The binder covers a strongly polar face of its target: a helix studded with arginine, the loops beside it, and the loop at the very start of the chain. Positive charge dominates, but acidic residues, small side chains and a few greasy spots lie among the arginines. The target is a DUF4325 domain-containing protein from unclassified Elusimicrobiota, and the binder is an antibody Fv, a heavy and a light variable domain. Every structure and every outcome here is computed from models, and none has been measured in an experiment. Residues are numbered sequentially along each chain as shown.

Target: MTSSDGIKTQLKIKDLCGRSTVTRQDGKKVYRVIIKHWDKVDRIEVDFGNLTIASVSFLDEAVGQLALRYTRNEFASKIKLCRITHRDKRLLNDIITSRYRQRRKKNRI

Starting antibody: VH: EVQLVESGGGLVQPGGSLRLSCAASEFTFSDYAMSWVRQAPGKGLEWVSVIHDDGDTNYADSVKGRFTISRDSSKNTLYLQMNSLRAEDTAVYYCARGYEPTYLDYWGQGTLVTVSS VL: DIQMTQPPSPLFASVGDRVTITCRASQSIRKGLAWYQQKPGKAPKLLIYKASNLYSGVPSRFSGSGSETEFTLTISSLQPDDFATYYCQQVYDDVNTFGQGTKVEIK

In the starting model, heavy D54 and D56 in CDR-H2 form salt bridges with target R72, while heavy H52 packs against the same arginine. In CDR-H3, heavy E100 pairs with target R43, P101 packs on N73 and A76, and T102 hydrogen-bonds to N73. On the light chain, R30 in CDR-L1 pairs with target E74 and D94 in CDR-L3 pairs with target R104. The backbones of light V91 and Y92 add hydrogen bonds to target N73 and T71. Each round below is compared with the current lead, the best design so far.

Round one makes two neighboring mutations in CDR-H3, heavy E100A and heavy P101Q. The double mutant ranks about level with the starting design, which remains the current lead. E100 gives up its salt bridge with target R43, and A100 packs on S77 instead. Q101 keeps contact with A76 but not with N73. The binder also shifts on the surface, bringing light K50 into a hydrogen bond with the backbone of D42. Such gains may offset the lost salt bridge, but the two mutations cannot be judged separately.

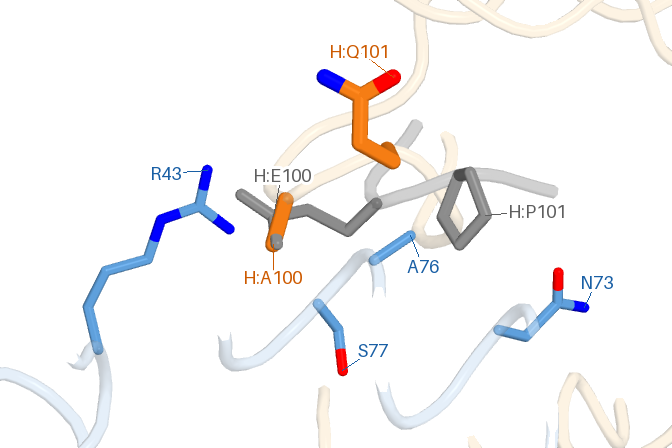
Heavy E100A and P101Q near target R43, N73, A76 and S77, with the old side chains in gray, the new ones in orange and the target's residues in blue. These views use one predicted model apiece and draw its polar contacts as dashes; only those that persist from model to model count as bonds in the text.

Round two changes one residue at the end of CDR-L3, light N96S. The mutant ranks lower, so the current lead stands. N96 makes only slight contact with target N73, and the shorter S96 makes no steady contact at all. Heavy T102 meanwhile gains packing on N73. So small a change at the interface does not really explain the drop.

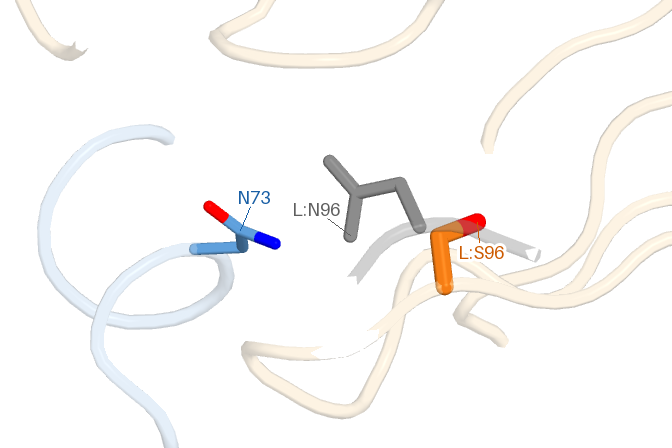
Light N96S beside target N73.

Round three replaces the proline of CDR-H3 with serine, heavy P101S. This is a better predicted binder and becomes the current lead. P101 only packs on target N73 and A76. S101 keeps both contacts, adds S77, and hydrogen-bonds to N73, including its backbone. The likely reason is that serine offers a small polar group to a polar neighbor, which proline's side chain cannot do. The pose shifts as well, so the new hydrogen bonds may not account for the whole gain.

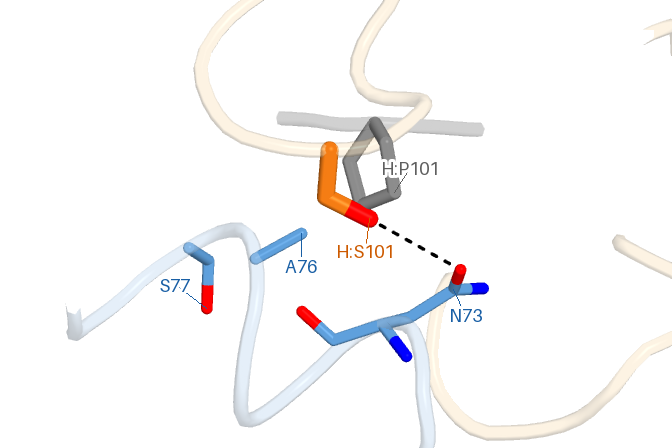
Heavy P101S against target N73, A76 and S77.

Round four turns to CDR-L1 with light R30L. The mutant ranks far lower, and the S101 design stays in the lead. R30 forms a salt bridge with target E74 and packs against it, although it also sits near the like-charged R103. With L30 the model does not settle on a dependable arrangement, so its new contacts cannot be read. A plausible cause is the loss of positive charge opposite E74, which leucine cannot supply.

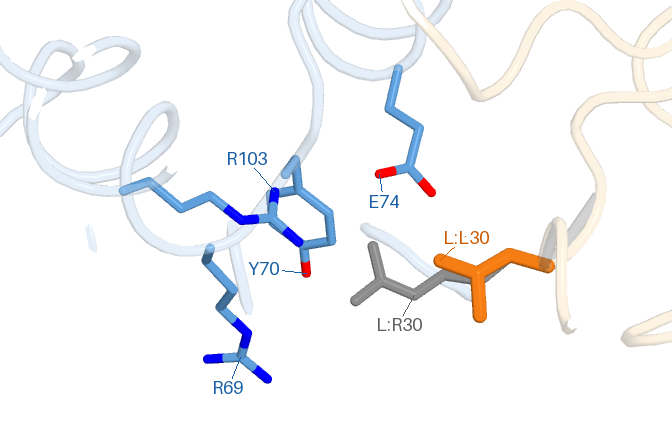
Light R30L, laid onto the earlier design's pose, near target R69, Y70, E74 and R103.

Round five introduces two tryptophans, heavy H52W in CDR-H2 and light N53W in CDR-L2. The pair ranks higher and is carried forward as the current lead. H52 packs on target R72 alone, whereas W52 reaches R72, N73 and A76. N53 merely grazes D42, whereas W53 lies across T2, G6, I7, V41 and D42. Light Y49 also gains a hydrogen bond to D42. The broad aromatic side chains probably help by covering more of the surface, but the two came together and the credit cannot be divided.

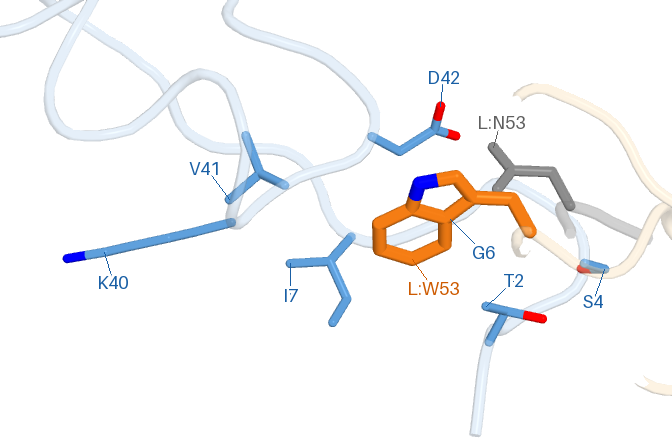
Light N53W over target T2, S4, G6, I7, K40, V41 and D42.

Round six exchanges a lysine in CDR-L2 for tyrosine, light K50Y. It is a far poorer predicted binder, and the two-tryptophan design remains the lead. K50 forms a salt bridge with target D42, hydrogen-bonds to the backbones of D42 and S77, and packs on S77, all despite lying near the like-charged K78. Y50 instead packs on K78 and hydrogen-bonds to it, and light Y49 loses its hydrogen bond to D42. The probable reason is that tyrosine has no positive charge with which to answer D42.

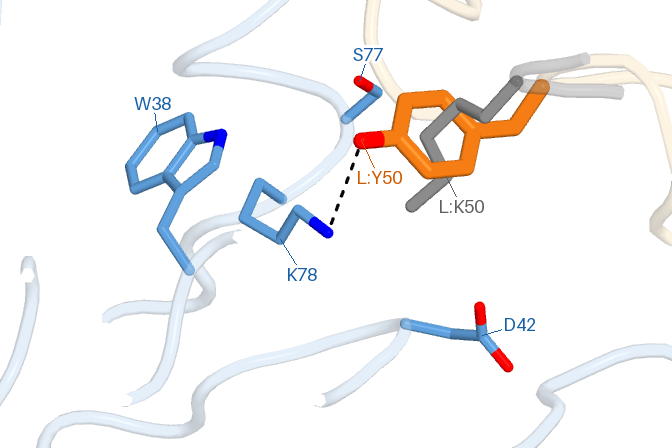
Light K50Y near target W38, D42, S77 and K78.

Round seven combines heavy S101P, which restores the original proline, with light N96S. The combination ranks far lower, and the current lead is unchanged. P101 still packs on target N73 and A76, but the hydrogen bond to N73 and the contact with S77 are gone. S96 has no steady contact. The pose shifts, heavy W52 lets go of A76, and heavy E100 lets go of R43. Losing serine's polar group fits the fall, though N96S may share the blame.

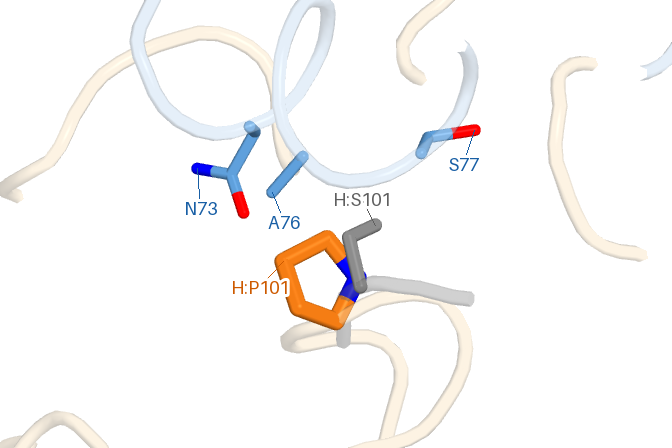
Heavy S101P against target N73, A76 and S77.

Round eight applies heavy S101P and light N96S once more and adds heavy Y99N, also in CDR-H3. The triple mutant ranks lower, and the lead stays where it is. P101 and S96 show the same losses as before, and the pose again shifts. Neither Y99 nor N99 has a steady contact with the target. Heavy E100 does gain a hydrogen bond to target S77, and heavy D56 packs on R72. The drop is smaller than without Y99N, so that mutation may soften the damage, but its own contacts do not show how.

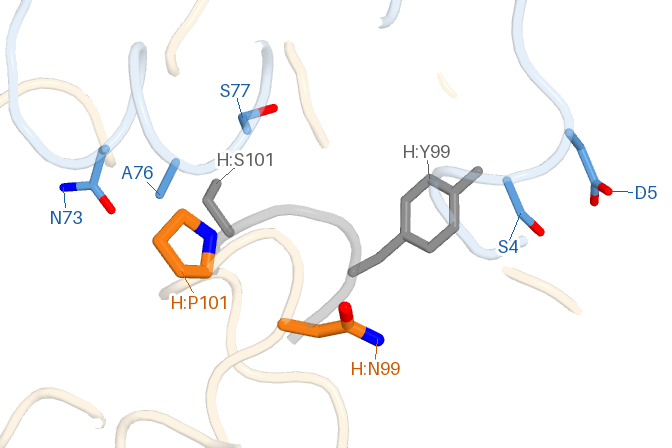
Heavy S101P and Y99N near target S4, D5, N73, A76 and S77.

Round nine makes three mutations, heavy D54Y in CDR-H2, heavy S101E in CDR-H3 and light V91L in CDR-L3. The result ranks far lower, so the current lead holds. Before the change, D54 pairs with target R72, S101 hydrogen-bonds to N73 and packs around it, and V91 packs on N73. Afterwards none of the three new side chains has a placement that can be trusted. Tyrosine cannot replace the charge that D54 offers R72, which may contribute, but nothing here separates the three.

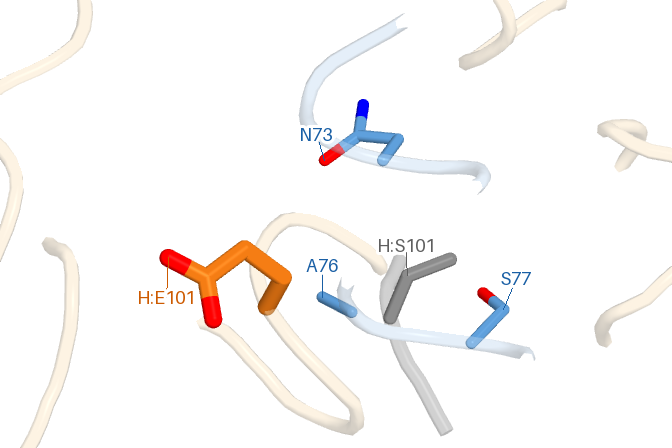
Heavy S101E near target N73, A76 and S77.

Round ten pairs light S52Y in CDR-L2 with light V91K in CDR-L3. This is a far poorer predicted binder, and the lead is kept. S52 only grazes target T2, and Y52 finds no steady contact. V91 packs on N73, while K91 scarcely meets it. Nearby, light Y49 stops packing on D42 and light W53 stops packing on V41. These losses agree with the direction of the result, but they do not show which mutation causes it.

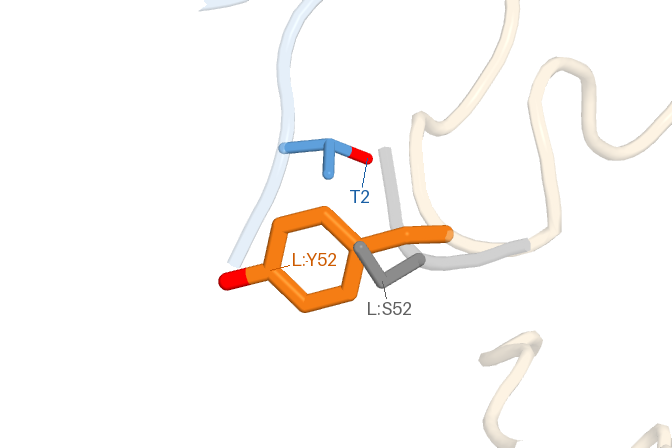
Light S52Y near target T2.

Round eleven alters three light-chain positions, S52M and S56G in CDR-L2 and N96E in CDR-L3. The triple mutant ranks about the same as the current lead, which is retained. M52 loses the faint contact that S52 has with target T2. G56 stays as lightly placed against S4 as S56, and E96 stays as lightly placed against N73 as N96. With so little contact to gain or lost, a level result is unsurprising.

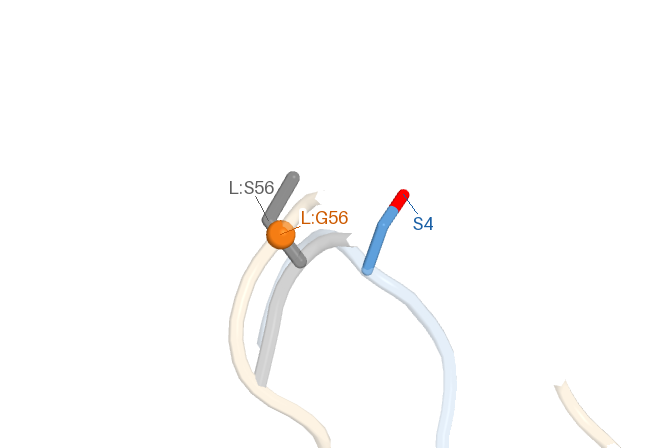
Light S56G near target S4.

Round twelve trims an aromatic residue in CDR-H3, heavy Y103V. The mutant ranks lower, and the lead is unchanged. Y103 itself only brushes target S77, and V103 has no steady contact. The larger effects are at its neighbors: heavy E100 no longer packs on S77, heavy S101 no longer packs on A76, and light V91 no longer packs on N73. Perhaps the bulk of tyrosine helps to hold the loop in place, a role the smaller valine fills less well.

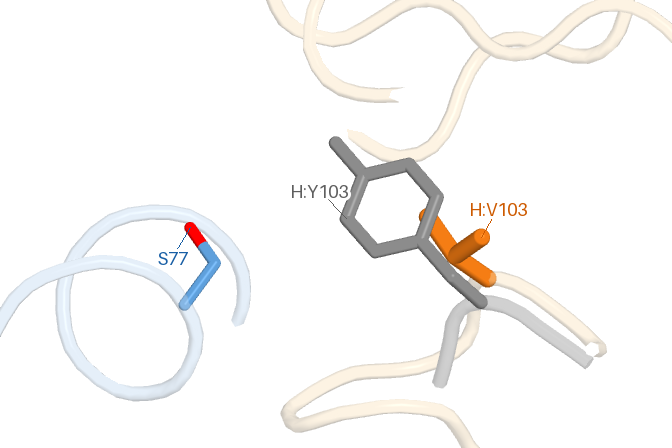
Heavy Y103V near target S77.

Round thirteen joins heavy Y103D in CDR-H3 with light L54R in CDR-L2 and light Y92M in CDR-L3. The trio ranks far lower, leaving the lead as it was. D103 has no steady contact. L54 gives up a hydrogen bond from its backbone to target T2, and R54 only skims S3. M92 keeps what Y92 had, a backbone hydrogen bond to T71 and packing on T71 and E74. Heavy W52 loses A76, and heavy E100 loses its packing on R43. The contacts therefore give little reason to blame Y92M, but they do not single out a cause.

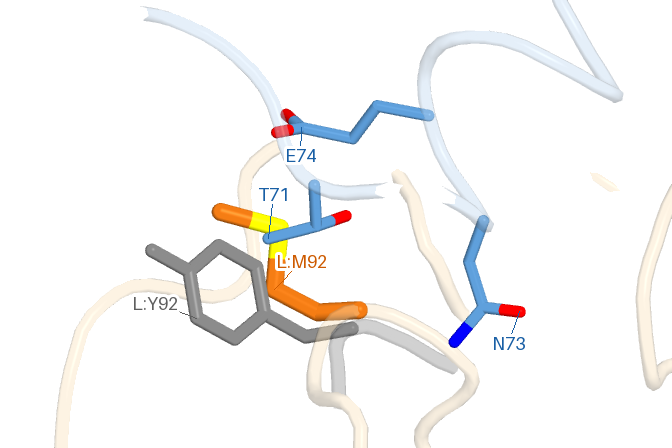
Light Y92M near target T71, N73 and E74.

Round fourteen changes light Y49G, in the framework, and light D94V, in CDR-L3. The double mutant ranks lower and is not carried forward. Y49 hydrogen-bonds to target D42 and packs on it, and G49 does neither. D94 forms a salt bridge with R104, whereas V94 packs on R72 and makes a backbone hydrogen bond to N73. Light R30 also loses its hydrogen bond to the backbone of R69. The likely reason is that glycine has no side chain to reach D42 and valine no charge to pair with R104, though the share of each is unknown.

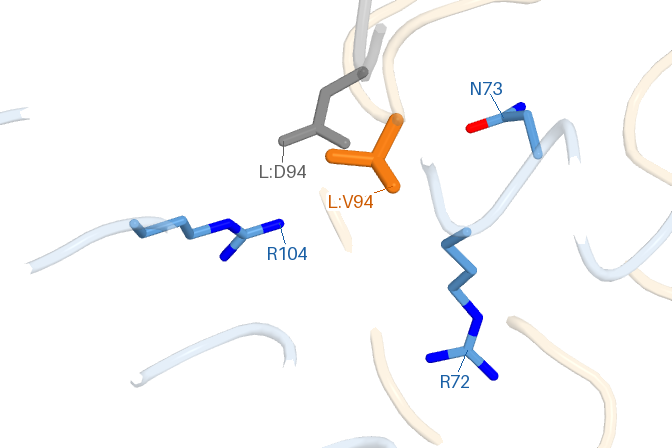
Light D94V near target R72, N73 and R104.

Round fifteen returns to CDR-L1 with light R30W. The mutant ranks far lower, and the lead remains in place. R30 hydrogen-bonds to the backbone of target R69 and forms its salt bridge with E74, while W30 does little more than graze E74. Tryptophan is large, but it carries no positive charge. Since leucine fared just as badly here, charge seems to matter more than bulk.

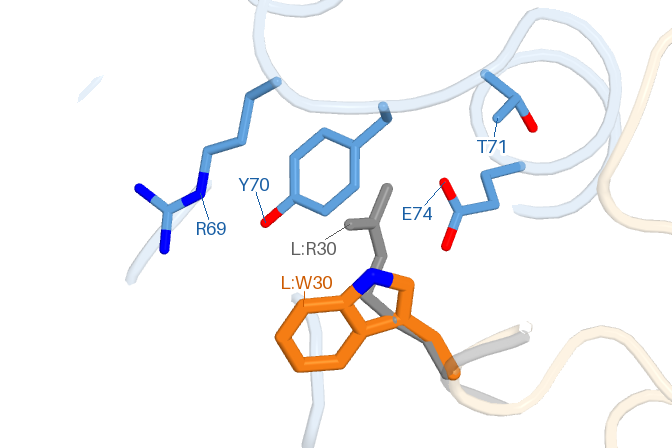
Light R30W near target R69, Y70, T71 and E74.

Round sixteen makes three heavy-chain mutations, D56L and N58H in CDR-H2 and E100P in CDR-H3. The triple mutant ranks higher and becomes the current lead. D56 trades its salt bridge with target R72 for the packing of L56 on the same residue, while D54 still supplies a salt bridge there. H58 comes only lightly against R104, where N58 had no steady contact. E100 packs on R43 and S77 but lies near the like-charged D42. P100 keeps S77, and heavy Y99 now hydrogen-bonds to R43. Removing a negative charge from beside D42 may help, but the three mutations are not tested apart.

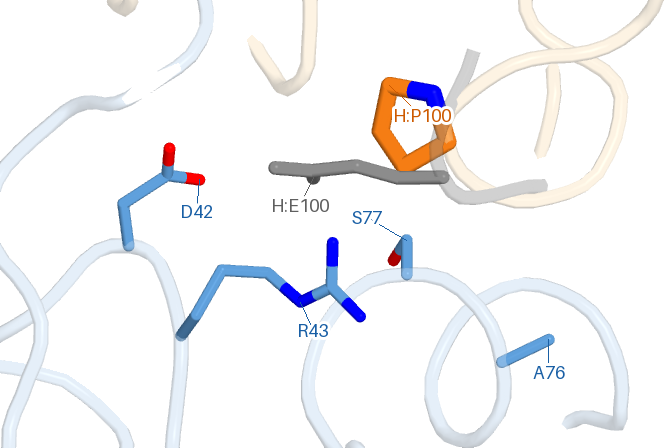
Heavy E100P near target D42, R43, A76 and S77.

The design from round sixteen is the best overall, and it ranks far higher than the starting antibody.

Final antibody: VH: EVQLVESGGGLVQPGGSLRLSCAASEFTFSDYAMSWVRQAPGKGLEWVSVIWDDGLTHYADSVKGRFTISRDSSKNTLYLQMNSLRAEDTAVYYCARGYPSTYLDYWGQGTLVTVSS VL: DIQMTQPPSPLFASVGDRVTITCRASQSIRKGLAWYQQKPGKAPKLLIYKASWLYSGVPSRFSGSGSETEFTLTISSLQPDDFATYYCQQVYDDVNTFGQGTKVEIK

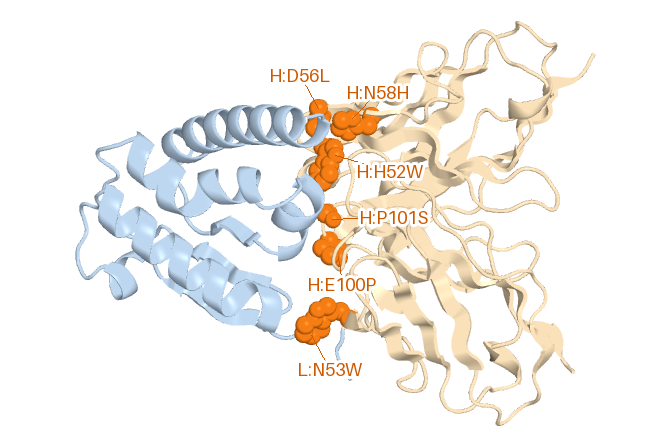
The whole final complex, with the target in pale blue, the binder in pale orange, and the side chains that differ from the start as orange spheres.

What this target wants, as far as the predictions show, is charge placed with care and broad contact between the charges. The clearest demands are on the light chain. Position 30 needs a positive side chain facing target E74, since both leucine and tryptophan rank far lower there. Position 50 needs its lysine facing D42, and tyrosine is a poor substitute.

At heavy 101 the predictions favor a small polar residue beside N73. Serine improves on proline when tested alone, and the rounds that replace it with proline or glutamate all rank lower, although other mutations accompany them. Heavy 103 is best left as tyrosine: valine alone ranks lower, and aspartate ranks far lower in company.

Other lessons are less certain. Tryptophan at heavy 52 and light 53 is favored as a pair, covering R72, N73 and A76 on one side and the loops around G6, I7 and V41 on the other. Leucine at heavy 56, histidine at heavy 58 and proline at heavy 100 are likewise favored only as a set. Acidic residues at heavy 54 and light 94 suit R72 and R104, and light Y49 suits D42, but their replacements were tried only in combination. Light V91 is also safer kept, with the same doubt. At light 96, serine alone ranks lower, while glutamate is tolerated alongside two other changes.

The predictions therefore advise against removing a charge that already has a partner on the target, unless something nearby can take over. They also advise against judging a position by its direct contacts alone, because light N96 and heavy Y103 touch the target only faintly and still matter.